# Redesigning a nanobody against a Streptomyces I36 protein

The target, a peptidase inhibitor family I36 protein from Streptomyces: MRRAVHIKAAATALAGAAAFCLLKPAPAVASTAYGCDWPKVCFYLTGDDWSRRAPTAGYEDITRHFQELGPRSKGADWVFNSRNDDRALIRYTFGGRTGEVCLGPNKSLSLGAHTTVTHIKIEDSRAC

The starting nanobody: QVQLVESGGGLVQAGGSLRLSCAASGRTDGILFMGWFRQAPGKEREFVAVVELSTGDTDYAHSVKGRFTISRDNAKNTVYLQMNSLKPEDTAVYYCAVLVPTRYSEPRTYWGQGTQVTVSS

This is the structural model for those sequences.
Amino acid sequence: MRRAVHIKAAATALAGAAAFCLLKPAPAVASTAYGCDWPKVCFYLTGDDWSRRAPTAGYEDITRHFQELGPRSKGADWVFNSRNDDRALIRYTFGGRTGEVCLGPNKSLSLGAHTTVTHIKIEDSRAC
Amino acid sequence: QVQLVESGGGLVQAGGSLRLSCAASGRTDGILFMGWFRQAPGKEREFVAVVELSTGDTDYAHSVKGRFTISRDNAKNTVYLQMNSLKPEDTAVYYCAVLVPTRYSEPRTYWGQGTQVTVSS
């Protein structure tokens, strides 16, 4: 039965699980939110990739210059910054004109179908 | 929260001209780009022309360069598309679009309702 609601062993197991949780603090991890491992800025080519938490590319180097996005990231529908202390500048095109948006730590970005992300620069600063 | 009102579409013979207008209203502060896209039946919406409001710089799809001119009226938050030497392949619904960055969110594109342009042979 999918709702096995009152088993005596379940009550004992719940007490044991609670004691185990109290004795072990959760690790402090820069998490795997949206399938993106710290310290990456992750790109998702499609909304399906985003929904499946399956980034198609990731970048983690702090650089002086913008990096051109490769074929698994250029034109991505979603971008997520898993870093905690570093911002990502994202260049995009809109009808051939170039814009720039700052993607702060632990923020996501979606620009829409007629805006194409083209470049990234990760910087050692958290503030946009 | 930008509303776009397009006008100026219609039926025209090949070789003719039309001028489209798009007036932006609402929260128009900080519009970064204003432009035109078009969609023919059974096709994807495609870029036509754009102007960057801070610089006045323009760009055009290759298929319309030399025939179409985008311009703006800074005081009215209005852009125009002058379409000369029209061809039957220019037949489409023409959409005005604006891209607006905000302090609290990613840049957002707003679309007009579209205006039909039909070019007869």

The site spans target strands carrying Tyr92, Phe94, Arg97, Val101 and Ser108 to Leu111, plus loops at Gly95–Gly96 and Gly112 to Thr115. The binder's three variable loops (CDRs) and part of its framework meet this largely nonpolar surface. Numbering is sequential along each chain rather than by an antibody scheme.

All structures and binding effects here come from calculation, not experiment. Each variant is built on and compared with the reference, the best design so far.

## Pro107→Leu

What does leucine do at this CDR3 position? It is predicted to stabilize the complex greatly, and the variant becomes the reference. Like proline, it rests against target Tyr92, Val101 and Leu111, but its backbone also hydrogen-bonds to that of target Ser110 and Gly112. Proline lacks an amide hydrogen, so replacing it plausibly lets the loop pair with the target's strand while keeping a nonpolar anchor.

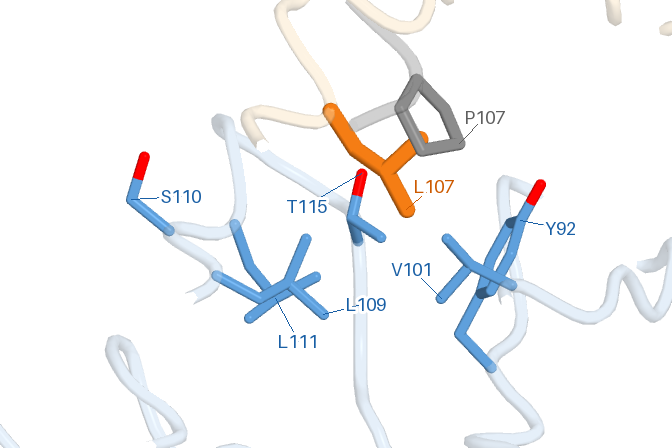
Pro107→Leu near target Tyr92, Val101 and Leu111, with the old side chain gray, the new one orange and the target blue. Throughout, dashed lines are the polar contacts of just the one model drawn; the text follows the consensus of the predictions, so the two can differ.

## Asp57→Leu, Leu99→Pro, Pro101→Leu

How do these CDR2 and CDR3 substitutions fare together? The calculation favors them, and all are carried forward. Binder Leu57 stays against target Arg97 without aspartate's salt bridge, and binder Pro99 keeps target Phe94 but loses Tyr92. Binder Leu101 reaches target Val101, where proline had no steady contact, while binder Phe33 gains target Thr98 and Gly99. The new packing may outweigh the losses, though no single substitution can take the credit.

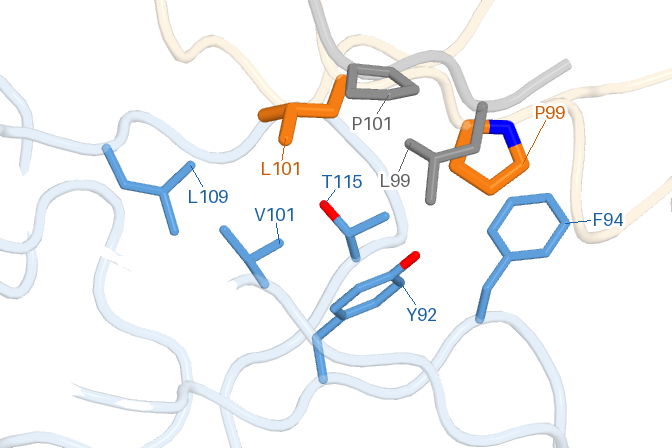
Leu99→Pro and Pro101→Leu beside target Tyr92, Phe94 and Val101.

## Val50→Phe, Ser105→Thr, Thr109→Ile

What follows from enlarging these side chains? The variant is strongly disfavored, with no reliable binding pose. In the reference, binder Val50 touches target Phe94 and Arg97, binder Ser105 pairs backbones with target Ser110, and binder Thr109 hydrogen-bonds to the target's Ala113 backbone. Crowding at 50 or losing the hydroxyl at 109 could be responsible.

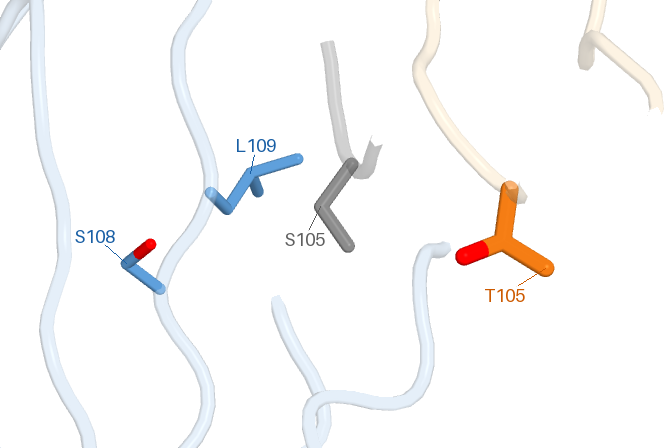
Ser105→Thr, laid onto the reference pose, near target Ser108 and Leu109.

## Ala97→Thr, Pro99→Tyr, Glu106→Asp

How does CDR3 respond to this trio? The complex is predicted to be much less stable, and its arrangement becomes uncertain. Binder Ala97 and Glu106 only grazed the target, whereas binder Pro99 lay against target Phe94. Tyrosine may be too bulky there, but its effect is not isolated.

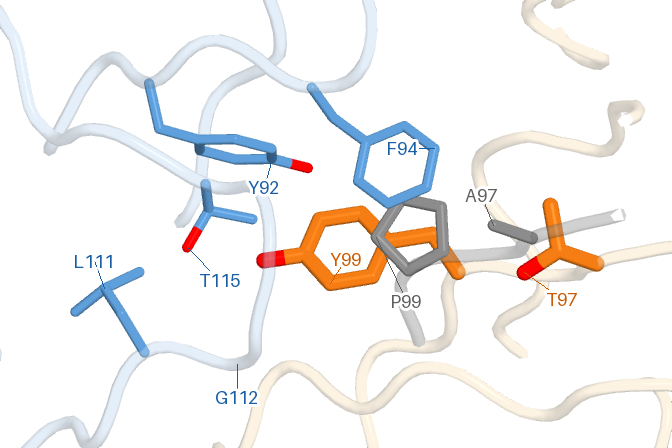
Pro99→Tyr and Ala97→Thr near target Tyr92, Phe94 and Thr115.

## Thr58→Trp

Does a large ring at this CDR2 position matter? Predicted stability is essentially unchanged, so the reference stays. Both residues merely brush target Arg97, suggesting that the extra bulk finds little to engage.

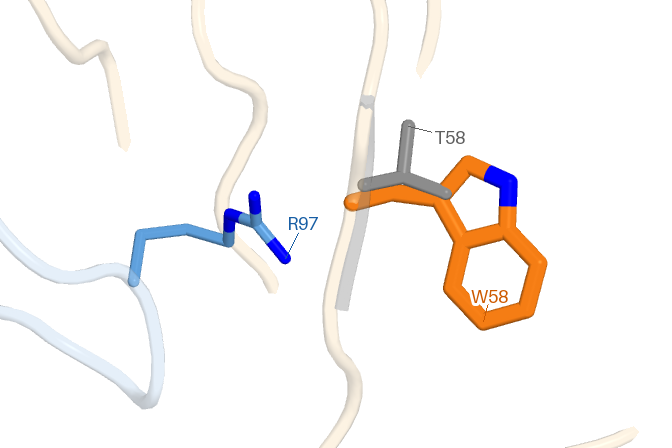
Thr58→Trp beside target Arg97.

## Phe33→Ile, Leu101→Trp, Leu107→Met

What happens when nonpolar residues replace one another? The calculation strongly disfavors this set and cannot place the binder reliably. Binder Phe33 in CDR1 had covered target Tyr92, Phe94 and Arg97 to Gly99, while the leucines met target Val101, Tyr92 and Leu111. Shape probably matters as well as hydrophobicity, though the culprit is unclear.

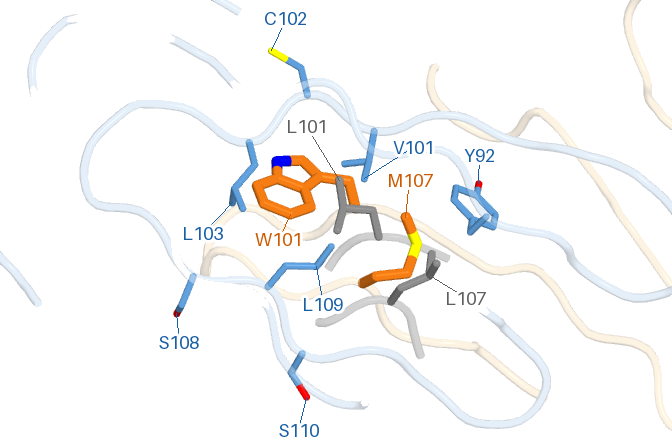
Leu107→Met and Leu101→Trp near target Tyr92, Val101 and Leu109.

## Leu107→Arg

What is the effect of a positive charge here? This substitution alone is predicted to destabilize the complex severely, leaving no dependable pose. Leucine sat among target Tyr92, Leu111 and Thr115, a mostly nonpolar setting that probably cannot repay the cost of removing water from a charged group.

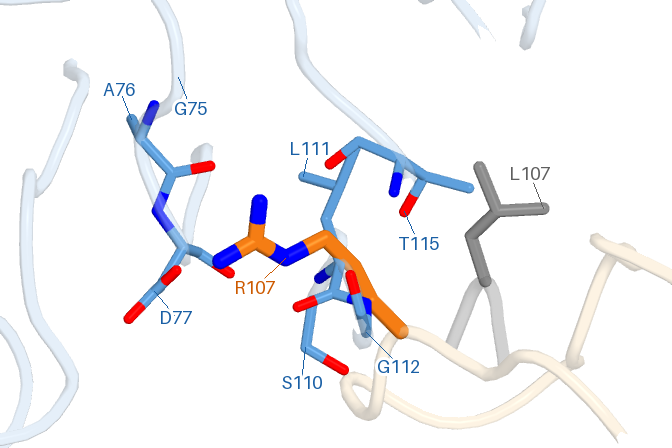
Leu107→Arg, laid onto the reference pose, near target Asp77, Leu111 and Thr115.

## Phe33→Tyr, Glu52→Leu, Leu107→Ile

How does a change in every CDR turn out? This one is heavily disfavored, and no convincing complex emerges. It adds a hydroxyl to binder Phe33, removes the salt bridge from binder Glu52 to target Arg97, and moves the side-chain branch at binder 107 closer to the backbone. These effects cannot be separated.

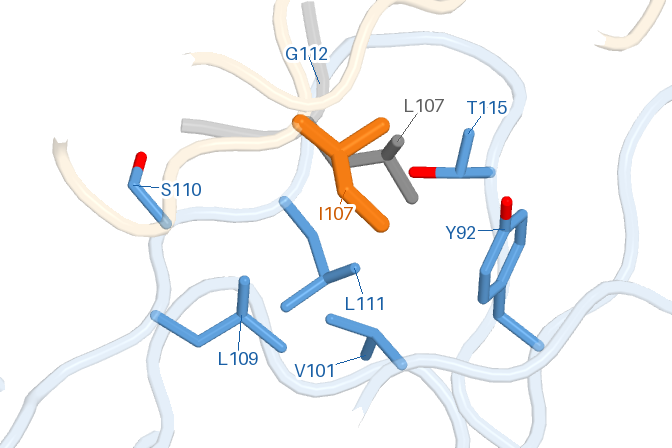
Leu107→Ile among target Tyr92, Val101 and Leu111.

## Ser105→Thr

What does this substitution do alone? The calculation is indifferent, and serine stays. Threonine preserves the backbone hydrogen bond to target Ser110. The earlier variant containing it therefore probably suffered from Val50→Phe, Thr109→Ile or the combination.

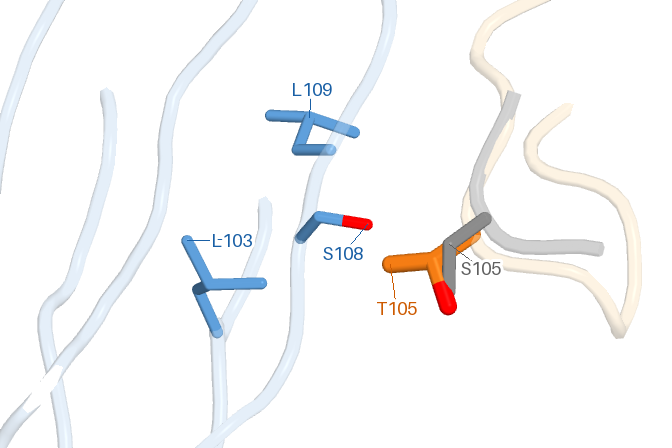
Ser105→Thr beside target Leu103, Ser108 and Leu109.

## Glu52→Asp, Leu53→Val, Val98→Thr, Ser105→Asn

What do these modest changes add up to? They are predicted to stabilize the complex, and together they form the new reference. Binder Asn105 keeps the backbone bond to target Ser110 and adds a hydrogen bond to the Ser108 backbone, a plausible but unisolated source of the gain. Binder Asp52 loses the salt bridge to target Arg97, which thus appears dispensable. Binder position 53 still has no steady contact, and 98 still only skims target Phe94.

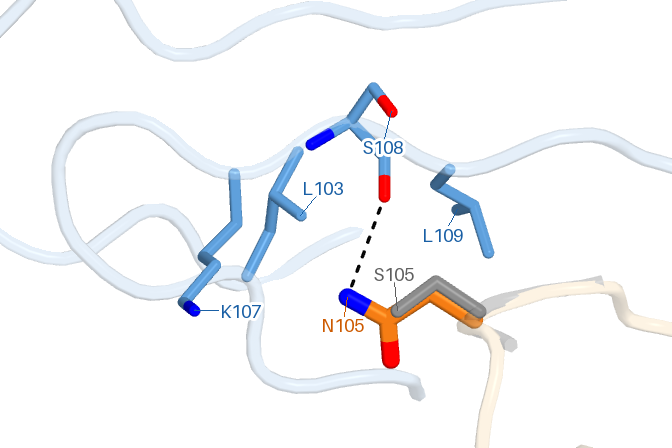
Ser105→Asn beside target Lys107, Ser108 and Leu109.

## Leu32→Asp, Val50→Ser, Glu106→Arg, Leu107→Asp

How does a more polar binding face fare? A large destabilization is predicted, with no trustworthy pose. Binder Leu32 and Glu106 were peripheral, but Val50 covered target Phe94, Gly95 and Arg97, and Leu107 met target Tyr92 and Leu111. Stripping away those nonpolar contacts is a likely cause.

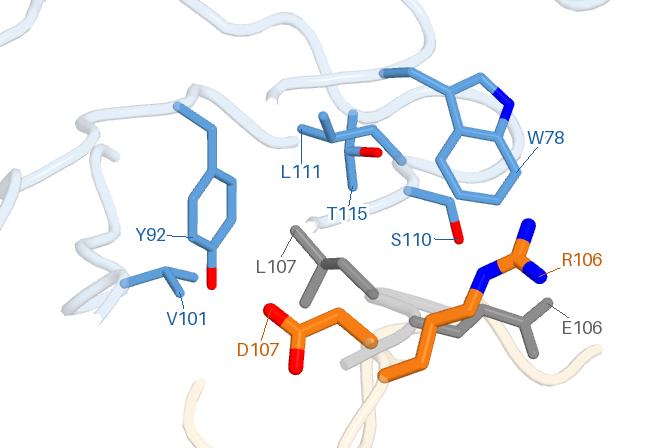
Leu107→Asp and Glu106→Arg, laid onto the reference pose, near target Trp78, Tyr92 and Leu111.

## Val50→Leu, Ala97→Val, Glu106→His, Leu107→Phe

What does this mostly bulkier set achieve? It is strongly disfavored, despite new contacts. Binder Val97 meets target Phe94, His106 touches target Trp78 and hydrogen-bonds to Ser110, and Phe107 adds target Val101 and Leu109. However, the backbone bond to target Gly112 disappears, binder Leu50 loses target Gly95, and binder Phe33 loses target Thr98 and Gly99. The bulk may push the binder out of its close fit.

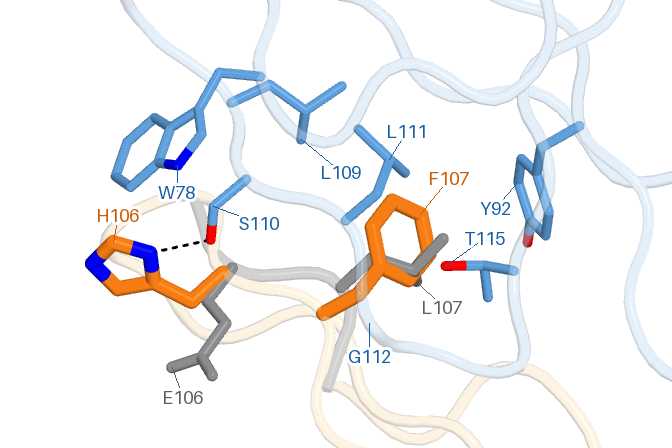
Leu107→Phe and Glu106→His near target Trp78, Tyr92 and Leu111.

## Thr58→Ser

Does a smaller residue here make a difference? Predicted stability hardly moves, and threonine is retained. Serine, like threonine and tryptophan, has only glancing contact with target Arg97.

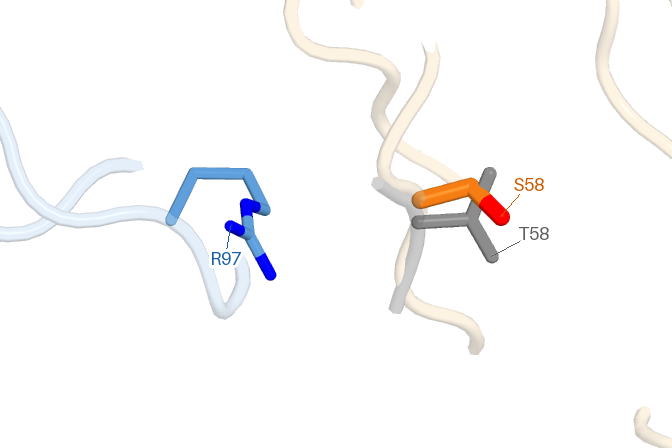
Thr58→Ser beside target Arg97.

## Pro99→Leu

What happens when the original leucine returns? The reversal is predicted to destabilize the complex. Leucine keeps target Phe94 and regains Tyr92 but loses Thr115. Binder Leu107 also loses target Thr115, and binder Phe33 loses target Thr98, although other contacts form. Proline's compact, rigid ring may seat the neighboring residues better.

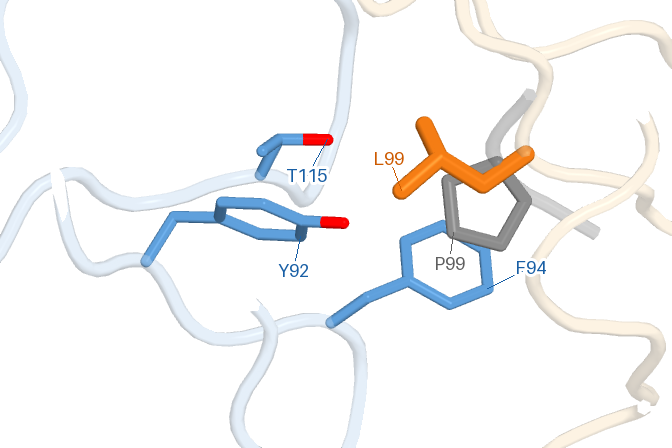
Pro99→Leu among target Tyr92, Phe94 and Thr115.

## Thr58→Ser, Leu101→Val, Asn105→Lys

How does Ser58 fare alongside these CDR3 changes? The calculation disfavors the combination by a wide margin. Binder Val101 still touches the target's Val101, but binder Lys105 loses the hydrogen bonds to target Ser108 and Ser110. A new salt bridge from binder Asp59 to target Arg97 does not compensate. Since Thr58→Ser was neutral alone, suspicion falls on the CDR3 changes, especially the lysine.

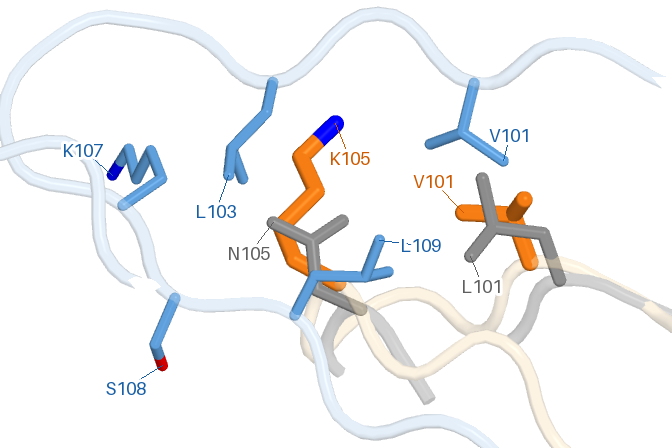
Asn105→Lys and Leu101→Val near target Val101, Lys107 and Ser108.

## Thr58→Lys, Leu107→Lys, Thr109→Leu

What results from these lysines and a leucine? Predicted stability falls sharply, and the binder's placement is unresolved. Binder 58 was marginal, but Lys107 brings charge to the position facing target Tyr92 and Leu111, as arginine did. Binder Leu109 also lacks a hydroxyl to offer the target's Ala113 backbone.

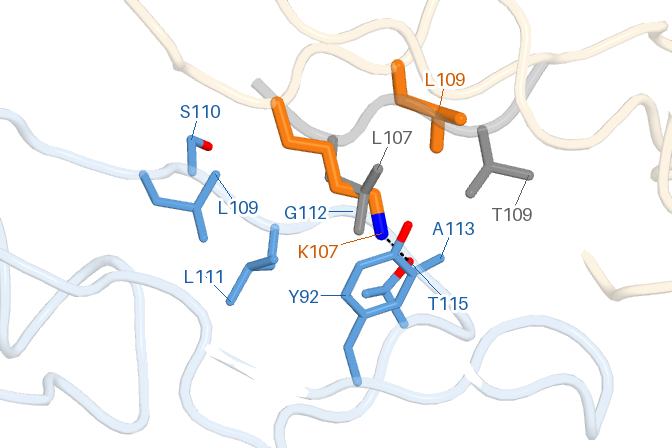
Leu107→Lys and Thr109→Leu near target Tyr92, Leu111 and Ala113.

## Leu57→Asp, Pro99→Leu, Asn105→Gly

What do two reversals and a glycine produce? The variant is disfavored. Binder Asp57 restores its salt bridge to target Arg97, while binder Gly105 keeps the backbone bond to target Ser110 but loses the bond to Ser108. Neighboring contacts shift just as they did with Pro99→Leu alone, which could account for the decline.

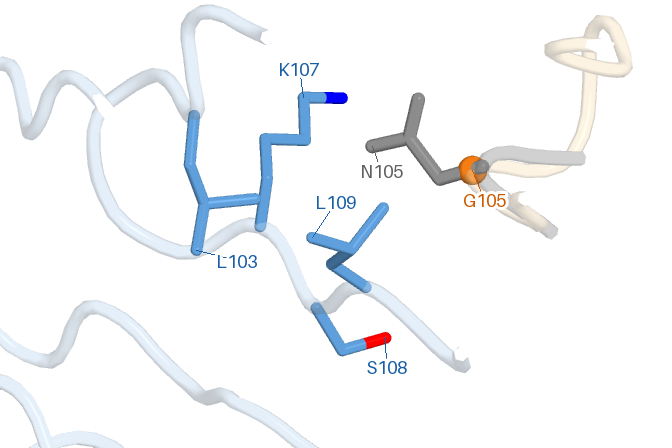
Asn105→Gly beside target Lys107, Ser108 and Leu109.

## Leu32→Asn, Phe33→Asp, Asn105→Ser

How does a polar CDR1 combine with Ser105? The complex is predicted to be greatly destabilized. Binder Asp33 and Asp52 form salt bridges with target Arg97, but position 33 loses target Tyr92, Thr98 and Gly99. Binder Asn32 has no steady contact, and Ser105 loses the bond to target Ser108. Charge pairing seems a poor replacement for the ring's broad coverage, though the other changes may contribute.

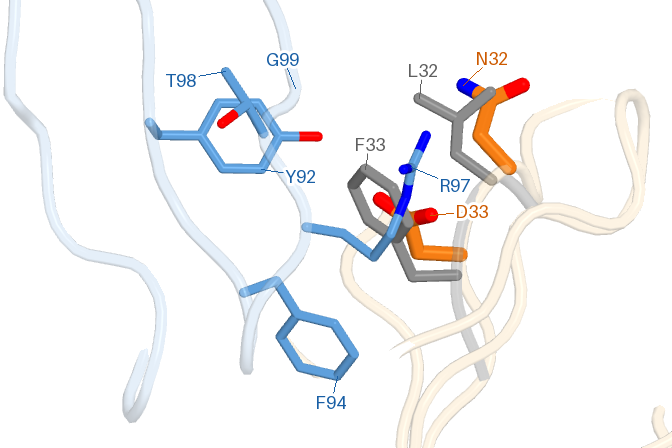
Phe33→Asp and Leu32→Asn near target Tyr92, Phe94 and Arg97.

## What this target wants from a binder

The best design overall is the reference that introduced Asn105: QVQLVESGGGLVQAGGSLRLSCAASGRTDGILFMGWFRQAPGKEREFVAVVDVSTGLTDYAHSVKGRFTISRDNAKNTVYLQMNSLKPEDTAVYYCATPVLTRYNELRTYWGQGTQVTVSS

It carries Glu52→Asp, Leu53→Val, Asp57→Leu, Val98→Thr, Leu99→Pro, Pro101→Leu, Ser105→Asn and Pro107→Leu. The calculation strongly favors it over the start and models its interface with confidence.

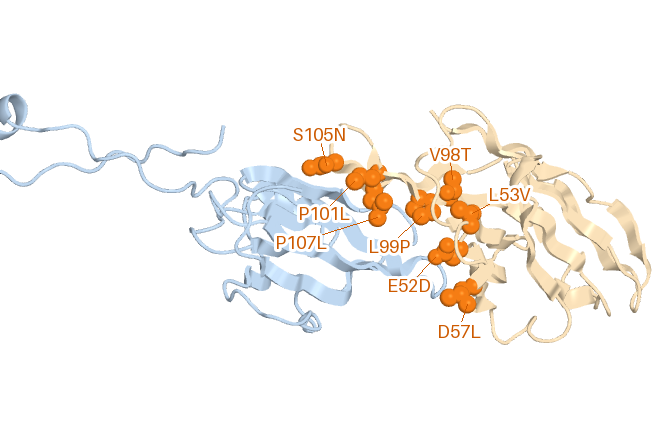
The final complex, with the target pale blue, the binder pale orange and side chains that differ from the start as orange spheres.

The predictions favor a CDR3 that hydrogen-bonds along the target's backbone from Ser108 to Ala113, through binder Asn105, Leu107 and Thr109. Single substitutions give the firmest support to binder Leu107, set against target Tyr92 and Leu111, and to compact Pro99, against target Phe94 and Thr115.

The favored design also has an aromatic ring at binder 33, a small nonpolar residue at 50 and leucines at 57 and 101, though the evidence for these comes from combined changes. Binder framework residues Phe37, Phe47 and Trp111 complete the cover over target Phe94, Gly95 and His114. Binder 58 tolerates both serine and tryptophan.

The calculations argue against charge or proline at binder 107, extra bulk at 50 or 99, and trading nonpolar packing or backbone pairing for salt bridges to target Arg97.